Target sequence, ribosomal silencing factor RsfS from the Terrabacteria group: MTDNVKKIIEILDKAVVFDTKVYDMTSLTPFYDFSIIASVKNSRQGNAAVDYLRKDAPLNGFTIRSISGHSDSRWFLVDLNDIVVHIFVGDERDRYNLDGLYSHNFR

Starting sequence, a 68-residue minibinder: QEAEERAFSDPYARELEGKSPEQLRLFLETLRRRPWYLRFLRFLRRAFVERGAPPELIAVVEEAIAEQ

The two are predicted to dock like this:
């Protein structure tokens, strides 16, 4: 299923994000379907991306279960039930390395 | 559906058993506010034990379970 993921990516494209990756989680866990991971240059851009999701995801039929992160956070998480969105500031993405975990040996 | 959940948890255990305790804690931090977190931790612990994962990693998972 990619239509719901495409809708979220389109919302993120309104923000200044880069290196957006989508990981299909359905072969790895029963708990949700997709991880979307994106980068921003600073916390202000991270908050702006979250604000776009907060406004537009409900308009596209998504329920926001929770949002994690605050004004100076370097990691933000938006839980859309079947889709979990991670937004990382700078090198924080490499420190958590979810890309390595999800892209590698789960196949 | 224990067999199905076991099949899903084994790839996590296989990948994470090679991580340091600190890396495992960072990964768990990304999940800890999900409503299914405790269920995930229990499955991960079971899979770690069955695979013979390092005791320090099992301890990280057990500590996380205890904090719930």

The site on RsfS spanned a loop around Leu28, Pro30 and Phe31, a largely hydrophobic helical patch including Tyr96, Leu98, Leu101 and Tyr102, and a strand surface bearing Arg65, Trp75, Leu77 and Asp79. The starting binder laid its first two helices against the helical patch, reached the strands with helix 2 and the following loop, and gathered several side chains around target Phe31. All structures and binding outcomes described here were computed rather than measured. Each step mutated the parent, meaning the best design at that point, and was compared with it.

Step 1. For predicted binding to the target, E29F was harmful. Binder Glu29, in helix 2, had rested against target Trp75. A phenylalanine can in principle stack on a tryptophan, but this variant could not be placed reliably, so no new contacts were available to explain the loss. Glu29 stayed.

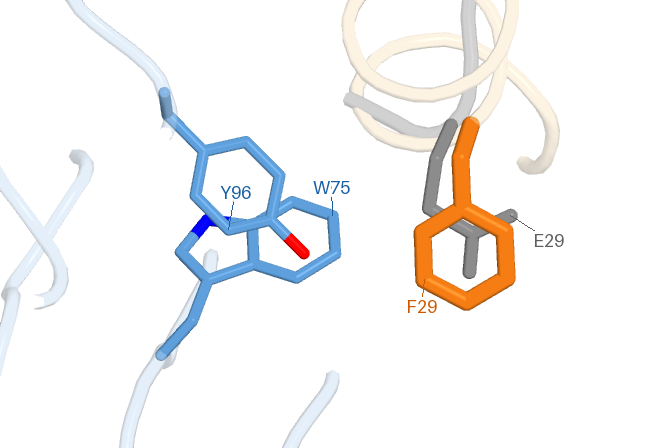
E29F beside target Trp75 and Tyr96, with the old side chain in gray, the new one in orange and target residues in blue. These views use one predicted model apiece and draw its polar contacts as dashes; only those that persist from model to model count as bonds in the text.

Step 2. Engineered into the parent, the R34E mutation was predicted to loosen binding greatly. Binder Arg34, in the loop after helix 2, had lain against target Leu77 and formed a salt bridge with target Asp79. The glutamate variant had no dependable bound structure. Reversing the charge probably turned attraction to Asp79 into repulsion, and the mutation was dropped.

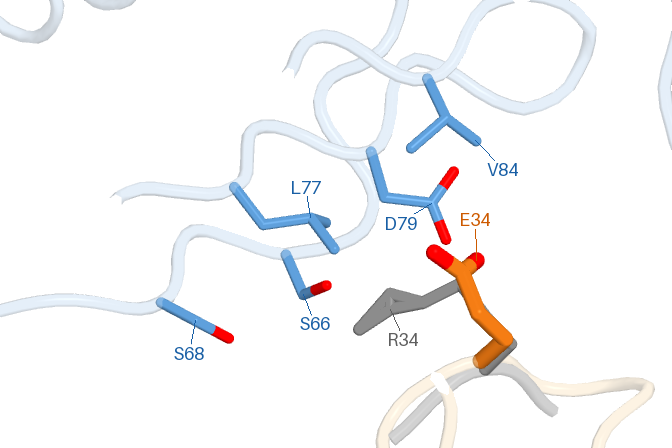
R34E with target Ser66, Ser68, Leu77, Asp79 and Val84.

Step 3. Bottom line on R34K: much poorer predicted binding. Lysine kept the positive charge, yet the binder's position again became uncertain. Charge alone therefore seemed insufficient. Arginine's longer reach and flat guanidinium group may have been needed to cover target Leu77 while pairing with Asp79. The parent kept Arg34.

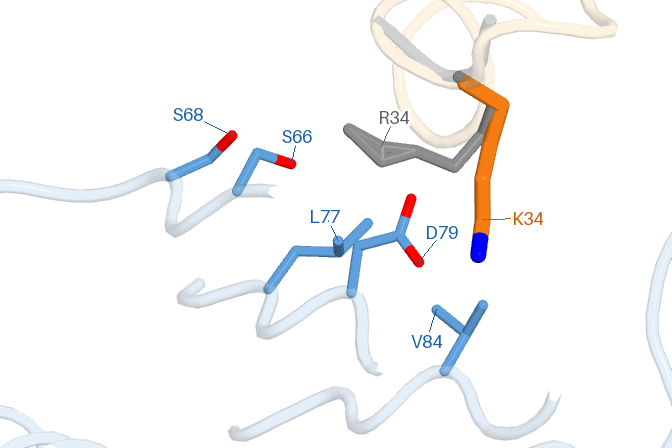
R34K with target Ser66, Ser68, Leu77, Asp79 and Val84.

Step 4. Logged P11D. Predicted affinity for the target: greatly improved. Binder Pro11, in helix 1, had contacted target Phe106, whereas Asp11 lay against target Leu28. Elsewhere, binder Leu16 gained contact with target Leu101, and binder Phe8 lost its contact with target Ser27. Aspartate suits the first turn of a helix and frees the backbone from proline's ring, so helix 1 may have settled more favorably against the target. This variant became the parent.

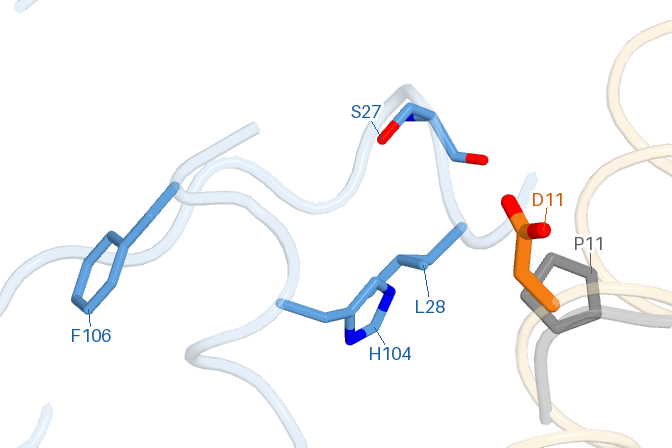
P11D among target Ser27, Leu28, His104 and Phe106.

Step 5. R33E was beneficial for modelled binding. Binder Arg33, in the loop after helix 2, had only grazed target Ser68, while Glu33 formed a hydrogen bond with it. A carboxylate is a good acceptor for a serine hydroxyl, which plausibly accounted for the gain. R33E was carried forward alongside P11D.

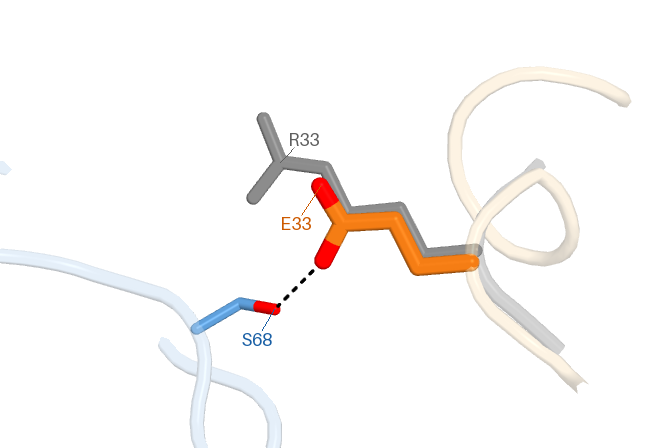
R33E next to target Ser68.

Step 6. Introduced into the parent, S9W sharply weakened predicted binding. Binder Ser9, in the loop before helix 1, had sat against target Leu28, the two backbones joined by a hydrogen bond. No trustworthy arrangement emerged for Trp9. Backbone pairing requires a close approach, and the bulky indole probably prevented it. Ser9 was retained.

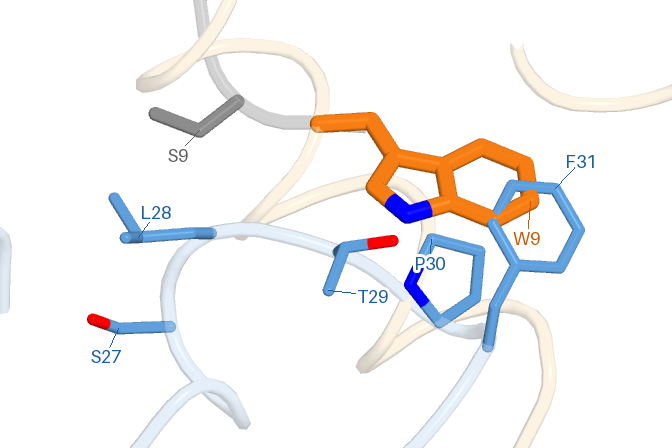
S9W along the target loop from Ser27 to Phe31.

Step 7. The verdict on Y12H: far poorer computed binding. Binder Tyr12, in helix 1, had linked two parts of the site, touching target Leu28 and Thr29 as well as Leu101 and Tyr102, and hydrogen bonding to Tyr102. The histidine variant could not be positioned with confidence. Its smaller, more polar ring was probably unable to span that gap, and it was discarded.

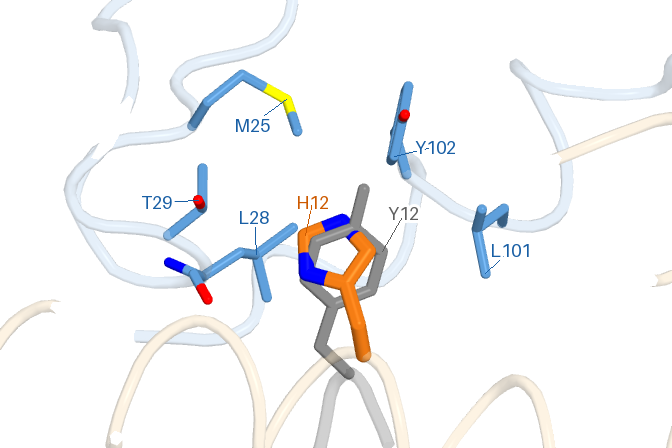
Y12H among target Met25, Leu28, Thr29, Leu101 and Tyr102.

Step 8. Logged L16F. Expected affinity: much worse. Binder Leu16, in helix 1, had leaned on target Leu101, and Phe16 did too. The losses appeared one helical turn away, where binder Tyr12 gave up its packing against target Thr29 and Tyr102 and its hydrogen bond to Tyr102. The larger ring apparently kept its own contact at its neighbor's expense. Leu16 stayed.

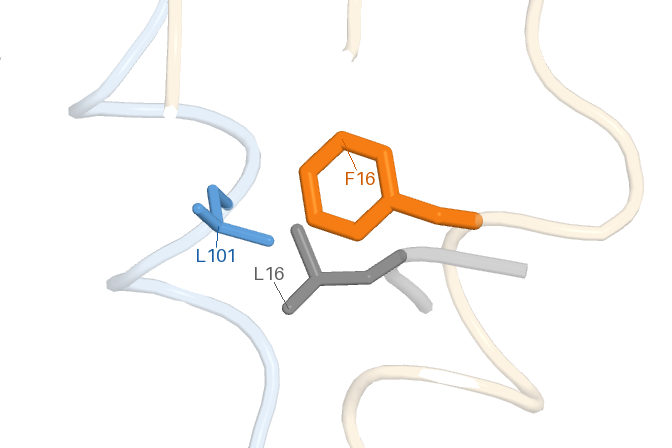
L16F beside target Leu101.

Step 9. For predicted binding, E33Q was essentially inconsequential. Binder Gln33 hydrogen bonded to target Ser68 as Glu33 had, suggesting that this bond mattered more than the negative charge. Binder Tyr12 lost contact with target Thr29, and binder Phe43 with target Phe31, at little apparent net cost. With no clear gain, the parent kept Glu33.

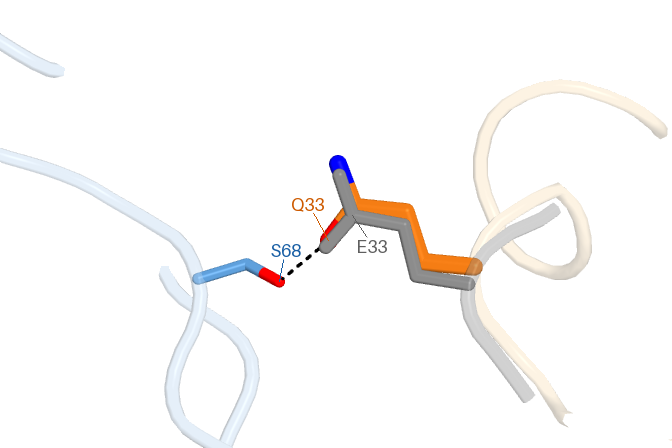
E33Q next to target Ser68.

Step 10. Built into the parent, the F27Q mutation greatly loosened modelled binding. Binder Phe27, in helix 2, had covered target Leu98 and Leu101, whereas Gln27 merely brushed target Thr29 and Tyr102. The binder shifted, its Tyr12 losing the hydrogen bond to target Tyr102 and its Phe43 leaving target Phe31. A polar amide was probably a poor partner for the leucines, and the mutation was rejected.

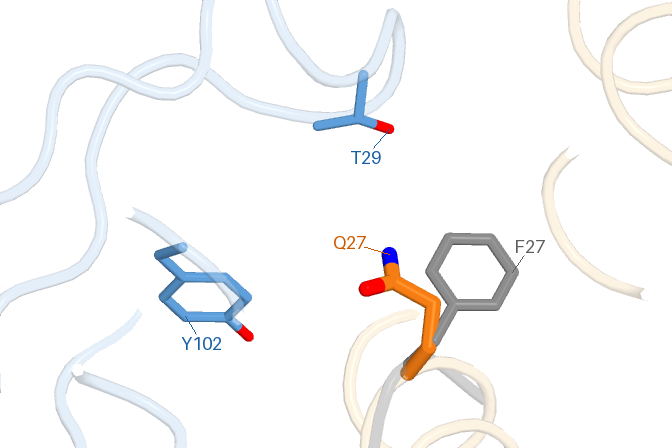
F27Q with target Thr29 and Tyr102.

Step 11. Bottom line on W36G: much weaker predicted binding. Binder Trp36, in the loop between helices 2 and 3, had nestled against target Phe31 and Tyr32. Gly36 scarcely reached Phe31, and the binder sat differently on the target. Losing the broad aromatic surface was the likely cause, perhaps compounded by a more flexible loop. Trp36 was kept.

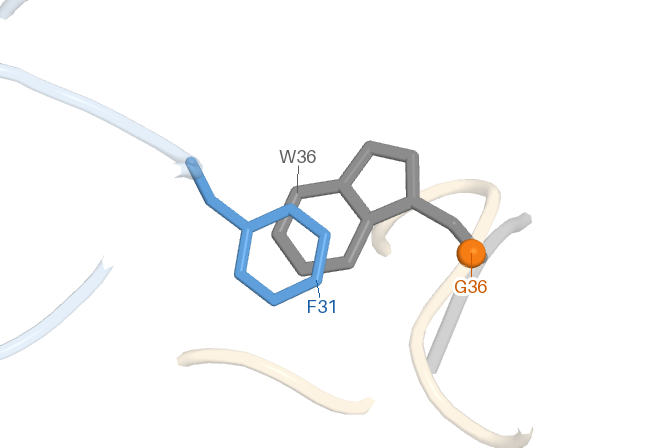
W36G beside target Phe31.

Step 12. Logged E4H. Computed affinity for the target: improved. Binder Glu4, in the N-terminal loop, had touched target Pro30, while His4 made no lasting contact with the target. The contacts did not explain the gain. E4H joined P11D and R33E in the parent.

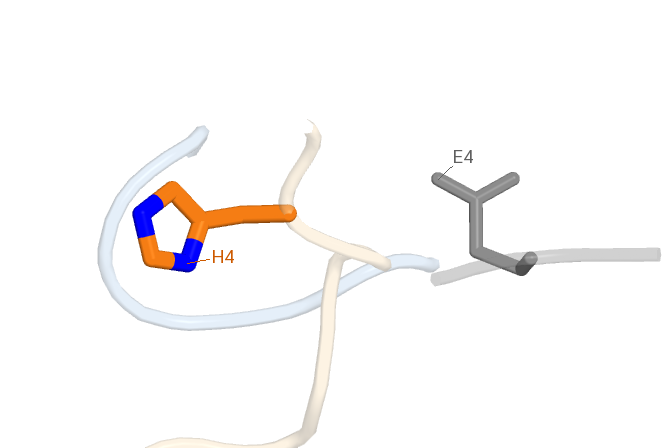
E4H, with no target residue near enough to be drawn.

Step 13. R6L was very harmful to predicted binding. Binder Arg6, also in the N-terminal loop, had stretched across target Thr26 and Pro30 and formed a salt bridge with target Asp33. The leucine variant yielded no reliable complex. Leucine offered hydrophobic surface but neither the charge nor the length of arginine, so the missing salt bridge probably contributed. Arg6 stayed.

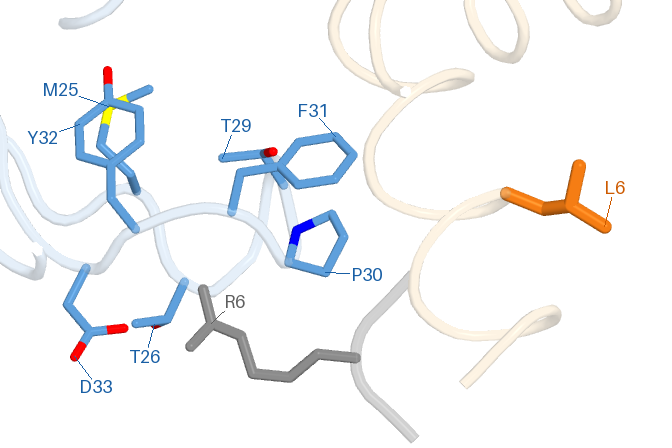
R6L near the target loop that includes Thr26, Pro30 and Asp33.

Step 14. Placed in the parent, R34G was expected to loosen binding severely. In this parent, binder Arg34 had hydrogen bonded to target Ser66 in addition to its Leu77 packing and Asp79 salt bridge, despite lying near the like charge of target Arg65. With glycine, the binding mode was unresolved. Any relief from that repulsion was apparently outweighed by the loss of the side chain, in keeping with the glutamate and lysine results. Arg34 was retained.

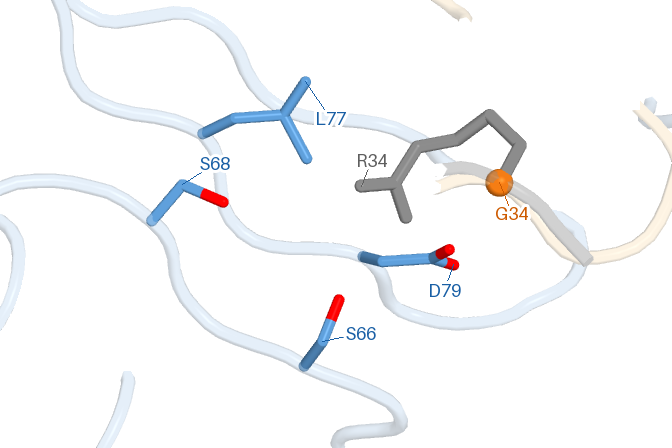
R34G with target Ser66, Ser68, Leu77 and Asp79.

Step 15. The verdict on L26R: far poorer modelled binding. Binder Leu26, in helix 2, had packed against target Arg95 and Tyr96. The arginine variant found no convincing placement. It probably exchanged a compact hydrophobic contact for repulsion from Arg95, and it was not carried forward.

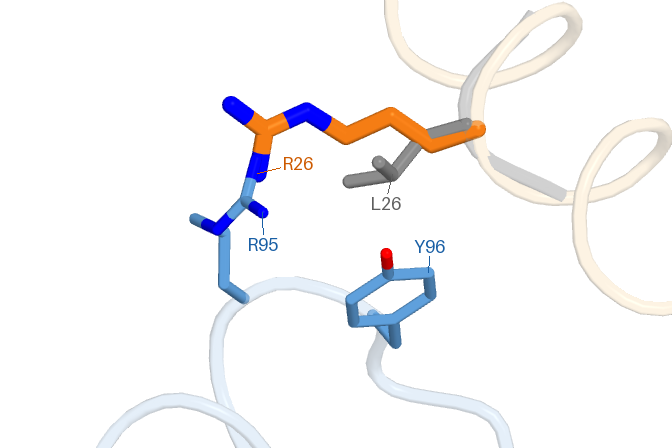
L26R beside target Arg95 and Tyr96.

Step 16. Logged R14F. Predicted affinity: greatly worsened. Binder Arg14, in helix 1, had made only glancing contact with target Phe106, yet the phenylalanine variant could not be placed with any certainty. So slight a contact did not account for so large a loss. The parent was left unchanged.

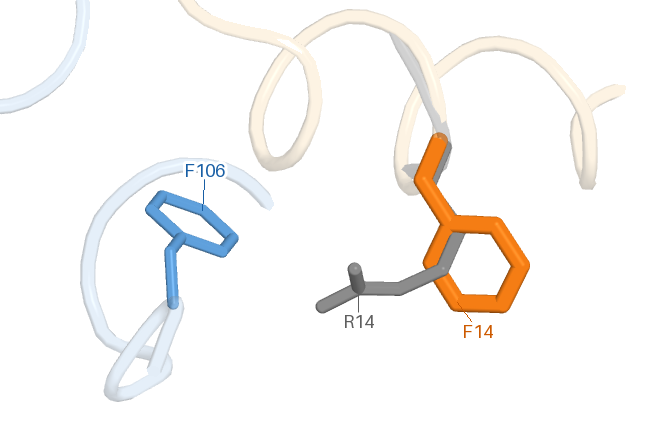
R14F near target Phe106.

The best design carried E4H, P11D and R33E, and was predicted to bind far better than the starting minibinder, with a confidently modelled interface.

Final sequence: QEAHERAFSDDYARELEGKSPEQLRLFLETLRERPWYLRFLRFLRRAFVERGAPPELIAVVEEAIAEQ

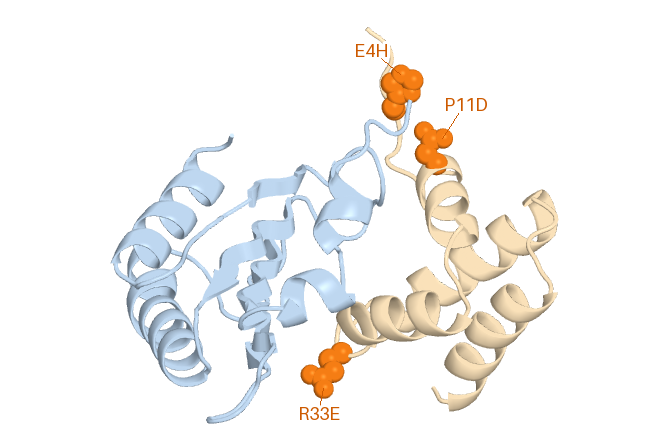
The whole final complex, with the target in pale blue, the binder in pale orange and the side chains changed by E4H, P11D and R33E as orange spheres.

Taken together, the predictions favored a binder that met each part of RsfS with matching chemistry. On the target's helical patch, they favored well-fitted hydrophobic side chains: binder Phe27 over target Leu98 and Leu101, binder Leu26 against target Arg95 and Tyr96, and binder Leu16 on target Leu101. Binder Tyr12 tied this patch to the target loop, apparently needing a ring long enough to touch both and hydrogen bond to target Tyr102. Along that loop, the preferred binder residues were a small Ser9 for backbone pairing with target Leu28, Arg6 for the salt bridge to target Asp33, and a large aromatic Trp36 against target Phe31 and Tyr32.

On the strands, the predictions favored arginine at binder position 34 facing target Asp79, over lysine, glutamate or glycine, and either glutamate or glutamine at position 33 as a partner for target Ser68. They also preferred aspartate to proline at binder position 11 and, for unclear reasons, histidine to glutamate at position 4. They disfavored extra bulk at binder positions 9 and 16, more polar or charged replacements at 12, 26 and 27, leucine at 6, removal of the side chain at 36, and phenylalanine at 14 or 29, even with a target aromatic ring nearby.